The target is the acetolactate synthase small subunit from Eubacteriales.

Target sequence: MTQTISVLVENRAGVLNRITGLFARRAFNIESLAVGVTDDKNISRITIIVDSGNNVVEQVEKQLNKLVDVIKVRTLDEKSLIGRELIITKVSTTAKTRQDVSNLCQIMGARIADITSTTMTLELSDTPERVDLFESLLRPFSILEVARTGVIAVQKGSGKI

Starting minibinder: RLTISVSPSNEDEKRAALDEALEQLAELYRESGEISFEEFRDGLQALSAWSRSDALSFTYEFN

Folding the sequences together gives this model.
């Protein structure tokens, strides 16, 4: 079972190091971590995906709240969140397979960001499940590299963190 | 003969059905090895054509 934790932090040097140090010392199983600045340049938002039961999530929240730079911690409701991840991937193509990869992009809603005589660079922003599907459908072609951001998420509705 | 079949009730459900069919195609190739790379490409082309069509149902048989 995976859960999504949203964290607001002061955007200061060393903050991420202190958070990752906490996870290392506590052996928390973190599946992904994504960081970006908010509309306030002094505040960053971290999205953490954990594969754990509720007790572990409560421990993660409690330990994060002890850090001086942490402003707020909230576990999102998995049934009412909007979560997205970006994948950028480069595949090796031939004249024979180029149309197949193009067709896959059209089906999945991916963009072709670059084309050379031997490669195609593709991007998709979607749910992590659809990003996983896209990557799995690309495996039969020769994948040269993959970059994934990890998930970012917000809660549906009028509330905020 | 192996088949992929999905029958969405309306156009709004066609996107989810397309994802389901793509998952079946990936499973047949990657997990079971029951289809070849050329059969995988043929299936993908058929799904691409269906996605652009007005048809609601899709059935595809592999050789």
């Amino acid at each position: 079972m995976t859960q999504t934790i949203s964290v607001l932090v002061e955007n200061r040097a060393g903050v991420l190091n202190r958070i990752t140090g906490l996870f290392a010392r506590r052996a928390f199983n973190i599946e992904s971590l994504a960081v970006g600045v908010t509309d306030d340049k002094n505040i960053s938002r971290i999205t953490i995906i954990v594969d754990s039961g509720n007790n572990v999530v409560e421990q993660v929240e409690k330990q994060l709240n002890k850090l001086v730079d942490v402003i707020k911690v909230r576990t999102l409701d998995e049934k009412s969140l909007i979560g997205r991840e970006l994948i950028i991937t480069k595949v090796s193509t031939t004249a024979k397979t180029r149309q197949d990869v193009s067709n896959l992009c059209q089906i999945m809603g991916a963009r072709i960001a670059d084309i050379t005589s031997t490669t195609m660079t593709l991007e998709l922003s979607d749910t992590p499940e659809r990003v996983d599907l896209f990557e799995s459908l690309l495996r039969p072609f020769s994948i040269l590299e993959v970059a994934r951001t990890g998930v970012i998420a917000v809660q549906k509705g009028s509330g905020k963190i | 003969r192996l088949t992929i079949s999905v029958s969405p009730s309306n156009e709004d459900e066609k996107r989810a059905a397309l994802d389901e069919a793509l998952e079946q195609l990936a499973e047949l190739y990657r997990e079971s090895g029951e289809i070849s790379f050329e059969e995988f490409r043929d299936g993908l082309q058929a799904l691409s054509a269906w996605s652009r069509s007005d048809a609601l149902s899709f059935t595809y048989e592999f050789n």

All structures and binding effects described here are computed predictions, not measurements.

## Design 1: Ser9Glu/Ala16Glu

Binder Ser9 sits in a loop and Ala16 in helix 1, and neither makes lasting contact with the target. As a result of Ser9Glu/Ala16Glu, predicted affinity decreases, so the starting design remains the parent, the best so far. Neither glutamate reaches the target, but over on helix 2, binder Glu38 loses its salt bridge to target Lys96 and binder Arg41 stops leaning on that lysine. The contacts do not explain how the effect travels so far.

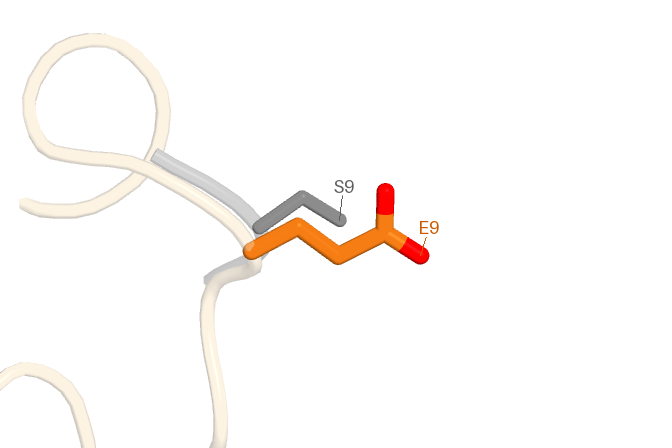
Ser9Glu, with the old side chain gray and the new one orange; target residues are blue in the close-ups, though none is near enough to appear here. Dashes in these pictures mark polar contacts in a single prediction; the text counts only contacts that most of the models share.

## Design 2: Glu31Asp

Binder Glu31, late in helix 1, has no regular partner on the target. Glu31Asp makes essentially no difference to predicted engagement, and the parent stays. The aspartate is also clear of the interface, and keeping the charge on a shorter side chain probably matters little there.

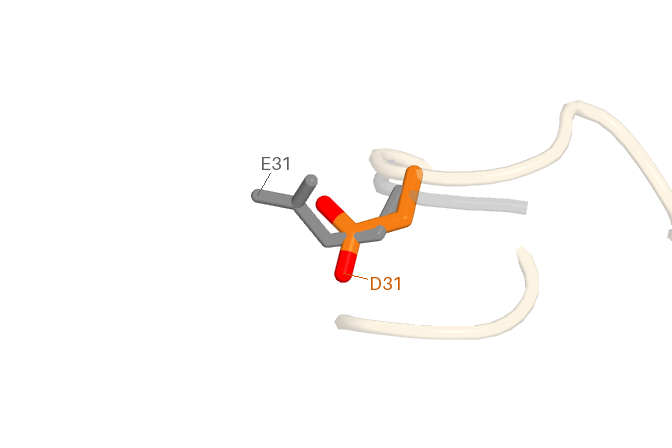
Glu31Asp, with no target residue close enough to draw.

## Design 3: Glu23Phe/Phe37Leu

Binder Glu23 in helix 1 rests against target Leu133, while Phe37 in helix 2 covers target Pro140 and Phe141. Computed against the parent, the pair is negative for binding and is dropped. Phe23 only grazes Leu133, and Leu37 keeps Pro140 but lets go of Phe141. Binder Glu38 again loses target Lys96. A leucine may be too small to span the proline and the aromatic ring, though either substitution could be responsible.

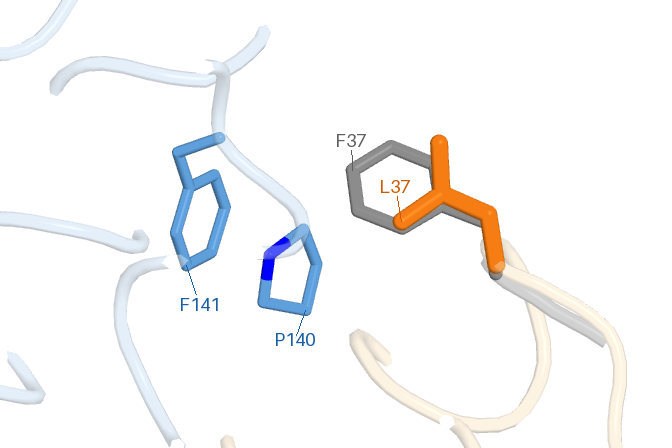
Phe37Leu beside target Pro140 and Phe141.

## Design 4: Glu23Leu/Tyr29Leu/Phe40Lys

In helix 1, binder Glu23 touches target Leu133 and Tyr29 lies against target Pro140. Phe40, in helix 2, fits among target Leu137, Pro140 and Phe141. The predicted verdict on this triple substitution is strongly destabilizing for binding, and it is discarded. No reliable bound arrangement emerges, so there are no new contacts to read. I would suspect Lys40 most, since burying a charge among nonpolar groups is costly, but it is not tested alone.

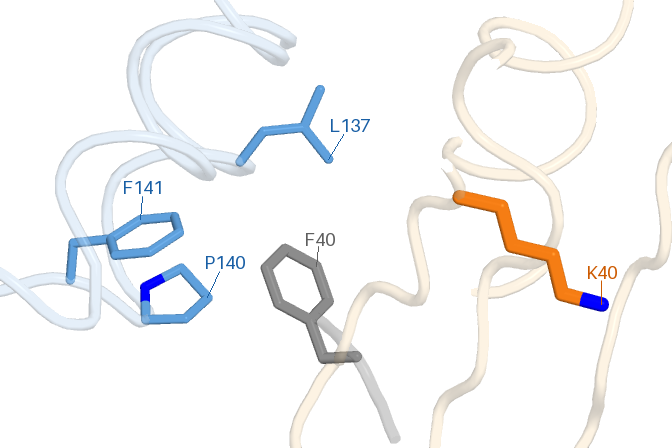
Phe40Lys, superposed on the parent's pose, with target Leu137, Pro140 and Phe141.

## Design 5: Leu22Ile

Binder Leu22 projects from helix 1 into a hydrophobic patch formed by target Ile107, Leu133 and Leu137. Should Leu22Ile be adopted, the target is expected to be held far more weakly, so leucine stays. The model can no longer place the binder with confidence. Isoleucine is just as large and as greasy, but it branches next to the backbone, which suggests that this patch selects for shape as well as hydrophobicity.

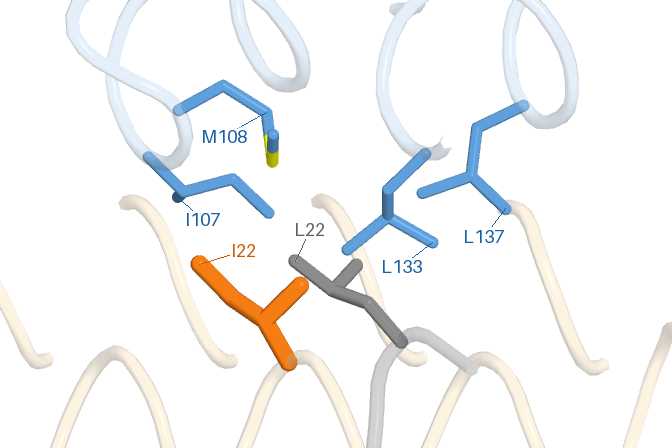
Leu22Ile among target Ile107, Met108, Leu133 and Leu137.

## Design 6: Asp19Ile/Phe37Tyr

Binder Asp19 in helix 1 forms a salt bridge with target Arg130 and touches Leu133, while binder Phe37 covers target Pro140 and Phe141. With both substitutions, the design is predicted to be a poorer binder than the parent and is not kept. Ile19 meets target Met108 instead, and Tyr37 trades its nonpolar contacts for a hydrogen bond to target Asp100.

The binder seems to shift as a whole. Its Arg15 gains a salt bridge to target Asp126, but its Leu22, Tyr29 and Glu38 lose target Leu133, Pro140 and Lys96, respectively. The new contacts apparently do not pay for the old.

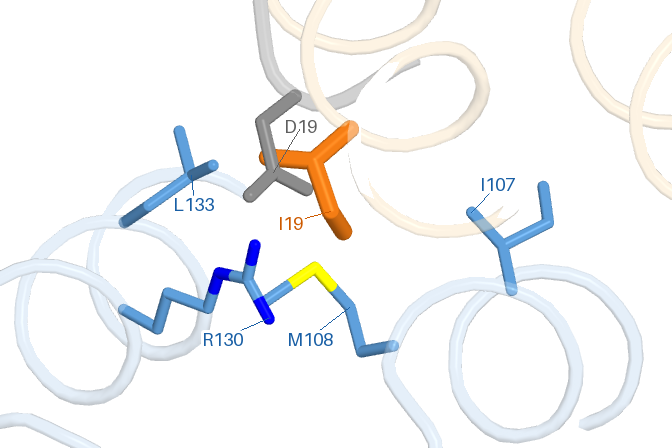
Asp19Ile with target Ile107, Met108, Arg130 and Leu133.

## Design 7: Leu22Met/Glu23Leu

These neighbors in binder helix 1 both touch target Leu133, and Leu22 also reaches target Ile107 and Leu137. As a result of Leu22Met/Glu23Leu, predicted affinity falls sharply, and the parent is retained. No dependable pose is found. A flexible methionine may fill the patch less well than leucine, in keeping with design 5. However, Glu23Leu also appears in design 4 and could share the blame.

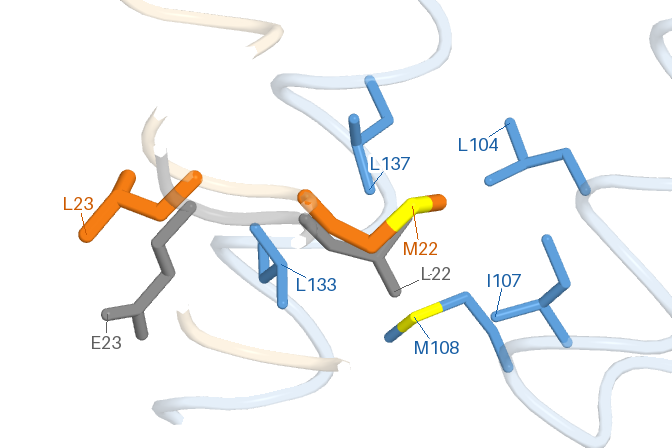
Leu22Met/Glu23Leu near target Leu104, Ile107, Met108, Leu133 and Leu137.

## Design 8: Arg41Gln

Binder Arg41 in helix 2 makes a salt bridge with target Asp100 and a hydrogen bond to the backbone of target Lys96, lying along that lysine despite their like charges. The predicted outcome of Arg41Gln for engagement is a loss, so arginine stays. Gln41 still touches Asp100 and hydrogen-bonds to it, but it gives up Lys96, as does binder Glu38. In this parent, a shorter, neutral side chain seems unable to hold that polar network together.

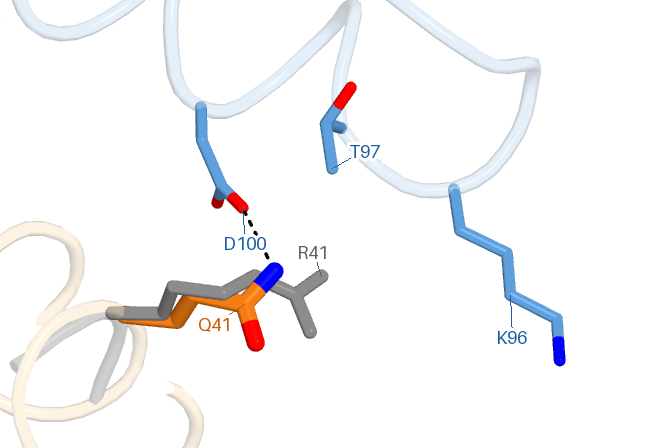
Arg41Gln with target Lys96, Thr97 and Asp100.

## Design 9: Asp19Phe/Arg30Tyr

Binder Asp19 pairs with target Arg130 and touches Leu133, while Arg30, farther along helix 1, sits near the like charge of target Arg139. Set against the parent, the substitutions compute as strongly negative for binding and are dropped. The binder has no well-defined placement. Removing the Asp19 salt bridge is a plausible cause, as in design 6, although either new ring might simply be too bulky.

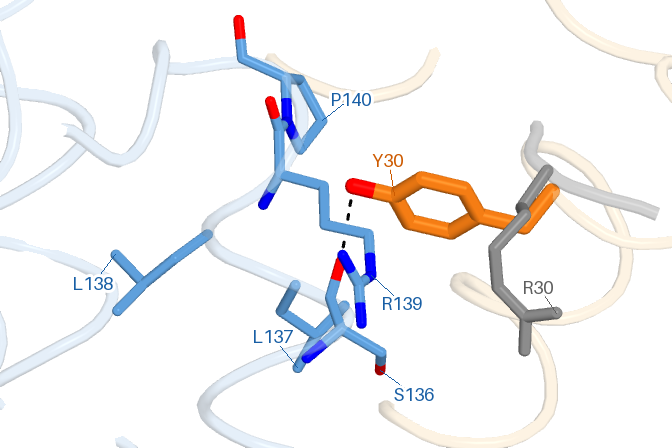
Arg30Tyr beside target Ser136 through Pro140.

## Design 10: Asp42Lys

Binder Asp42 lies in helix 2, next to Arg41, with no persistent target contact. Asp42Lys is predicted to stabilize binding, and this design becomes the parent. Lys42 does not engage the target either, but binder Gln45, a turn along the helix, gains a hydrogen bond to target Asp100. The benefit is probably indirect: reversing the charge may make this stretch more welcoming to Asp100, or free Gln45 to turn toward it.

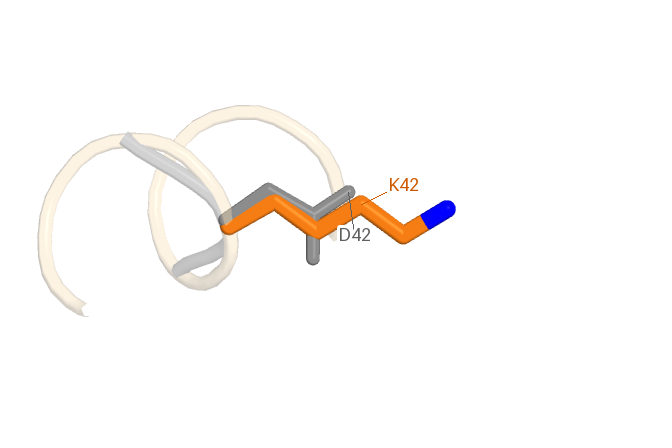
Asp42Lys, with no target residue close enough to draw.

## Design 11: Arg15Leu/Leu44Tyr

In the new parent, binder Arg15 in helix 1 has no steady partner, whereas Leu44 in helix 2 nestles against target Asp100, Leu104 and Phe141. Should these substitutions be adopted, the model has the target held much more weakly, so they are left behind. It finds no convincing complex. Tyrosine probably overfills the space that suits Leu44, though a contribution from Arg15Leu cannot be excluded.

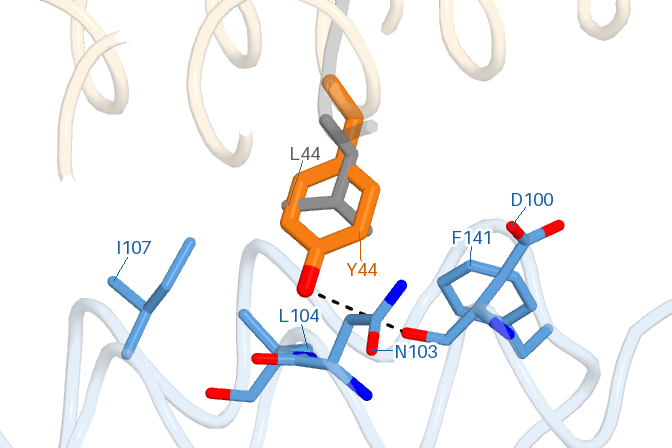
Leu44Tyr among target Asp100, Asn103, Leu104, Ile107 and Phe141.

## Design 12: Arg15Gln/Arg41Leu

Binder Arg15 has no fixed contact, while Arg41 ties together target Asp100 and the Lys96 backbone. This pair is predicted to give a far poorer binder than the parent, which stays. Gln15 just brushes target Arg130. Leu41 lies against target Asp100 and Phe141 but cannot hydrogen-bond through its side chain. Leaving the Asp100 carboxylate beside a nonpolar group is a likely cost, although both designs 11 and 12 also remove Arg15.

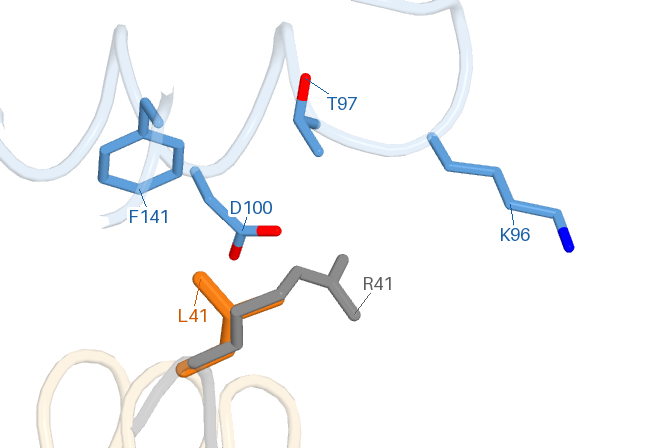
Arg41Leu with target Lys96, Thr97, Asp100 and Phe141.

## Design 13: Glu23Lys/Leu47Ile

Binder Glu23 rests on target Leu133, and Leu47 in helix 2 only skims target Ile107. As a result of Glu23Lys/Leu47Ile, predicted affinity increases, and both are carried into a new parent. Each new residue keeps much the same contact as the old. Elsewhere, binder Ala26 settles onto target Leu137, while binder Leu18 and Ser48 ease away from target Ile107, and binder Arg30 from target Arg139. A small reseating of the helices may be the benefit, but neither substitution can be credited separately.

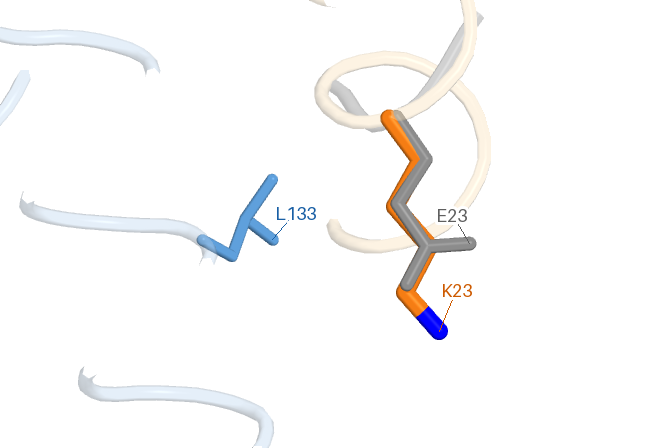
Glu23Lys beside target Leu133.

## Design 14: Leu18Arg/Tyr29His/Phe37Tyr

Binder Leu18 in helix 1 now just grazes target Ile107. Binder Tyr29 lies on target Pro140, and Phe37 contacts target Thr97, Pro140 and Phe141. The modelled outcome for engagement is a loss, and the parent stands. Arg18 brings a positive charge near target Arg130, while His29 keeps Pro140. Tyr37 retains Pro140 and Phe141 but exchanges Thr97 for a hydrogen bond to target Asp100, as binder Arg41 loses its bond to the target's Lys96 backbone. Charge repulsion or a disturbed polar network could each explain the result.

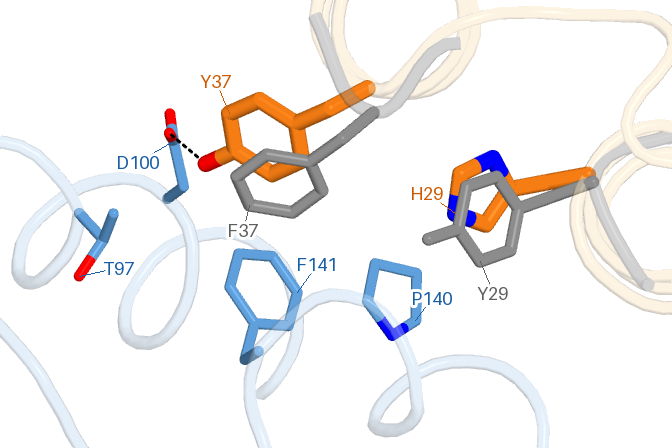
Phe37Tyr and Tyr29His with target Thr97, Asp100, Pro140 and Phe141.

## Design 15: Leu18Ile

Binder Leu18 has only its glancing contact with target Ile107. Computed against the parent, Leu18Ile is about flat for binding and is not adopted here. Ile18 makes the same light contact. Unlike position 22, this site is probably too peripheral for the branching to matter.

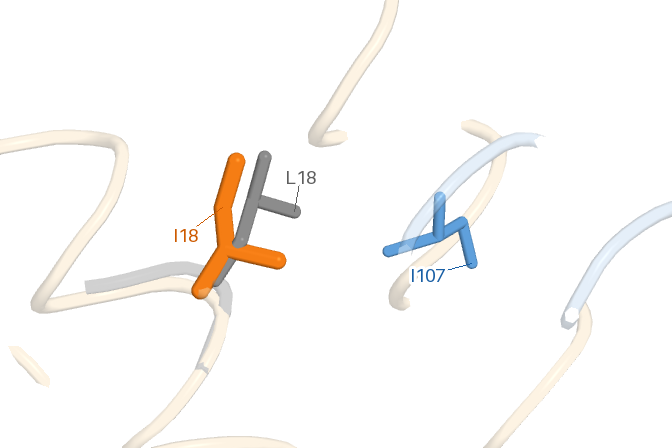
Leu18Ile beside target Ile107.

## Design 16: Arg41Gln

Binder Arg41 still links target Asp100 and the Lys96 backbone, now in a parent carrying Lys23, Lys42 and Ile47. The predicted verdict on Arg41Gln is roughly neutral, and arginine is retained. Gln41 hydrogen-bonds to Asp100, and this time binder Glu38 does not lose its salt bridge to target Lys96. The contrast with design 8 suggests that the substitutions acquired since then make the interface less dependent on the arginine.

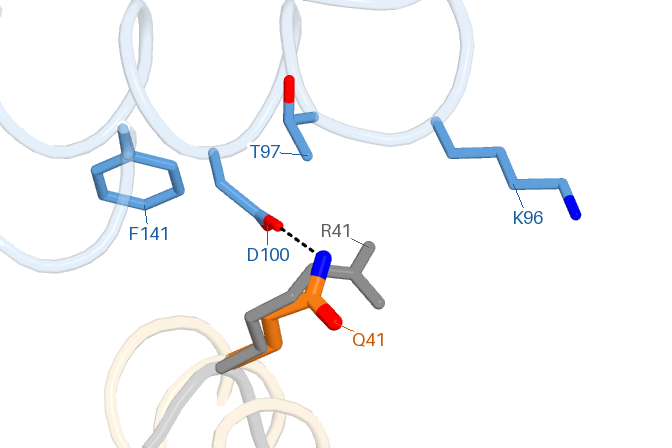
Arg41Gln with target Lys96, Thr97, Asp100 and Phe141.

## Design 17: Leu18Ile/Arg30Asn/Gly33Ser

Binder Leu18 skims target Ile107, Arg30 makes only a faint contact with target Ser136, and Gly33, in the loop between the helices, touches nothing on the target. With these substitutions adopted, the target is expected to be held more tightly, and the design becomes the parent. Asn30 hydrogen-bonds to the backbone of Ser136, and binder Ser48 regains target Ile107. Ile18 stays peripheral and Ser33 finds no partner. The new hydrogen bond is an attractive explanation, but this design alone cannot establish it.

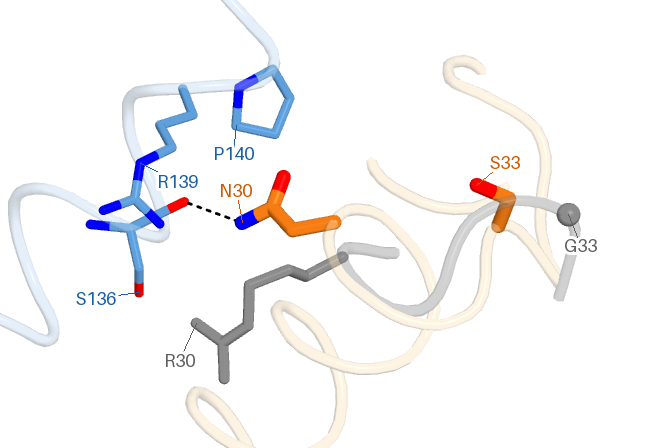
Arg30Asn and Gly33Ser near target Ser136, Arg139 and Pro140.

## Design 18: Asn30Arg

Binder Asn30 hydrogen-bonds to the backbone of target Ser136. Asn30Arg is predicted to give a poorer binder than the parent, so asparagine stays. The restored arginine finds no stable contact, and a renewed touch between binder Lys23 and target Leu133 does not compensate. Because Ile18 and Ser33 remain, this isolates a contribution from Asn30. Its short amide probably suits the backbone better than a long cation near target Arg139.

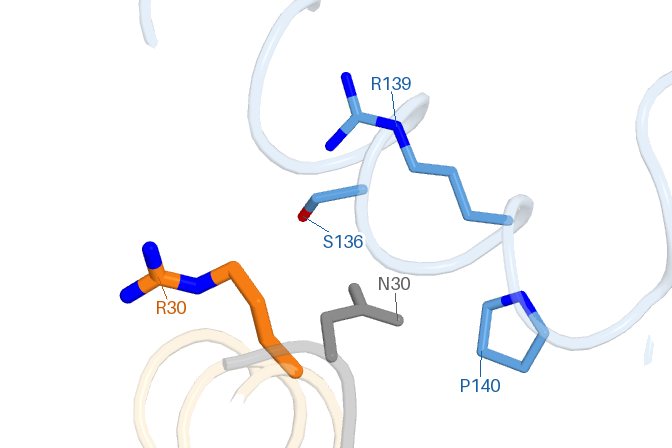
Asn30Arg near target Ser136, Arg139 and Pro140.

## What the target wants

The best design overall is design 17, which carries Leu18Ile/Glu23Lys/Arg30Asn/Gly33Ser/Asp42Lys/Leu47Ile. It has a confidently modelled interface and is predicted to bind far better than the starting design.

Final sequence: RLTISVSPSNEDEKRAAIDEALKQLAELYNESSEISFEEFRKGLQAISAWSRSDALSFTYEFN

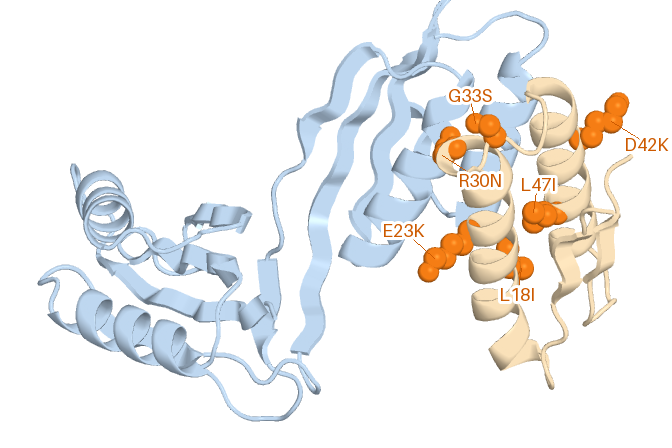
The final complex, with the target pale blue, the binder pale orange and the side chains that differ from the start as orange spheres.

The predictions favor keeping the hydrophobic center as it is. Binder Leu22 fits target Met108, Leu133 and Leu137, with the small Ala26 alongside, and binder Leu44 meets target Leu104 and Phe141. The binder's aromatic Tyr29, Phe37 and Phe40 gather around target Pro140, with the phenylalanines also covering Phe141. Apart from position 22, the evidence for these residues comes from contacts and combined substitutions.

Around that center, the predictions favor matched polar partners: binder Asp19 for target Arg130, Glu38 for target Lys96, and Asn30 for the target's Ser136 backbone. Target Asp100 is served by binder Arg41 and Gln45, with indirect help from Lys42, and glutamine can stand in at position 41 in a later parent.

They argue against isoleucine at binder position 22 and arginine at 30. Less certainly, they also disfavor a charge at 40, a bulky ring at 44, leucine or tyrosine at 37, arginine at 18, and hydrophobic replacements at 19, 23 or 41.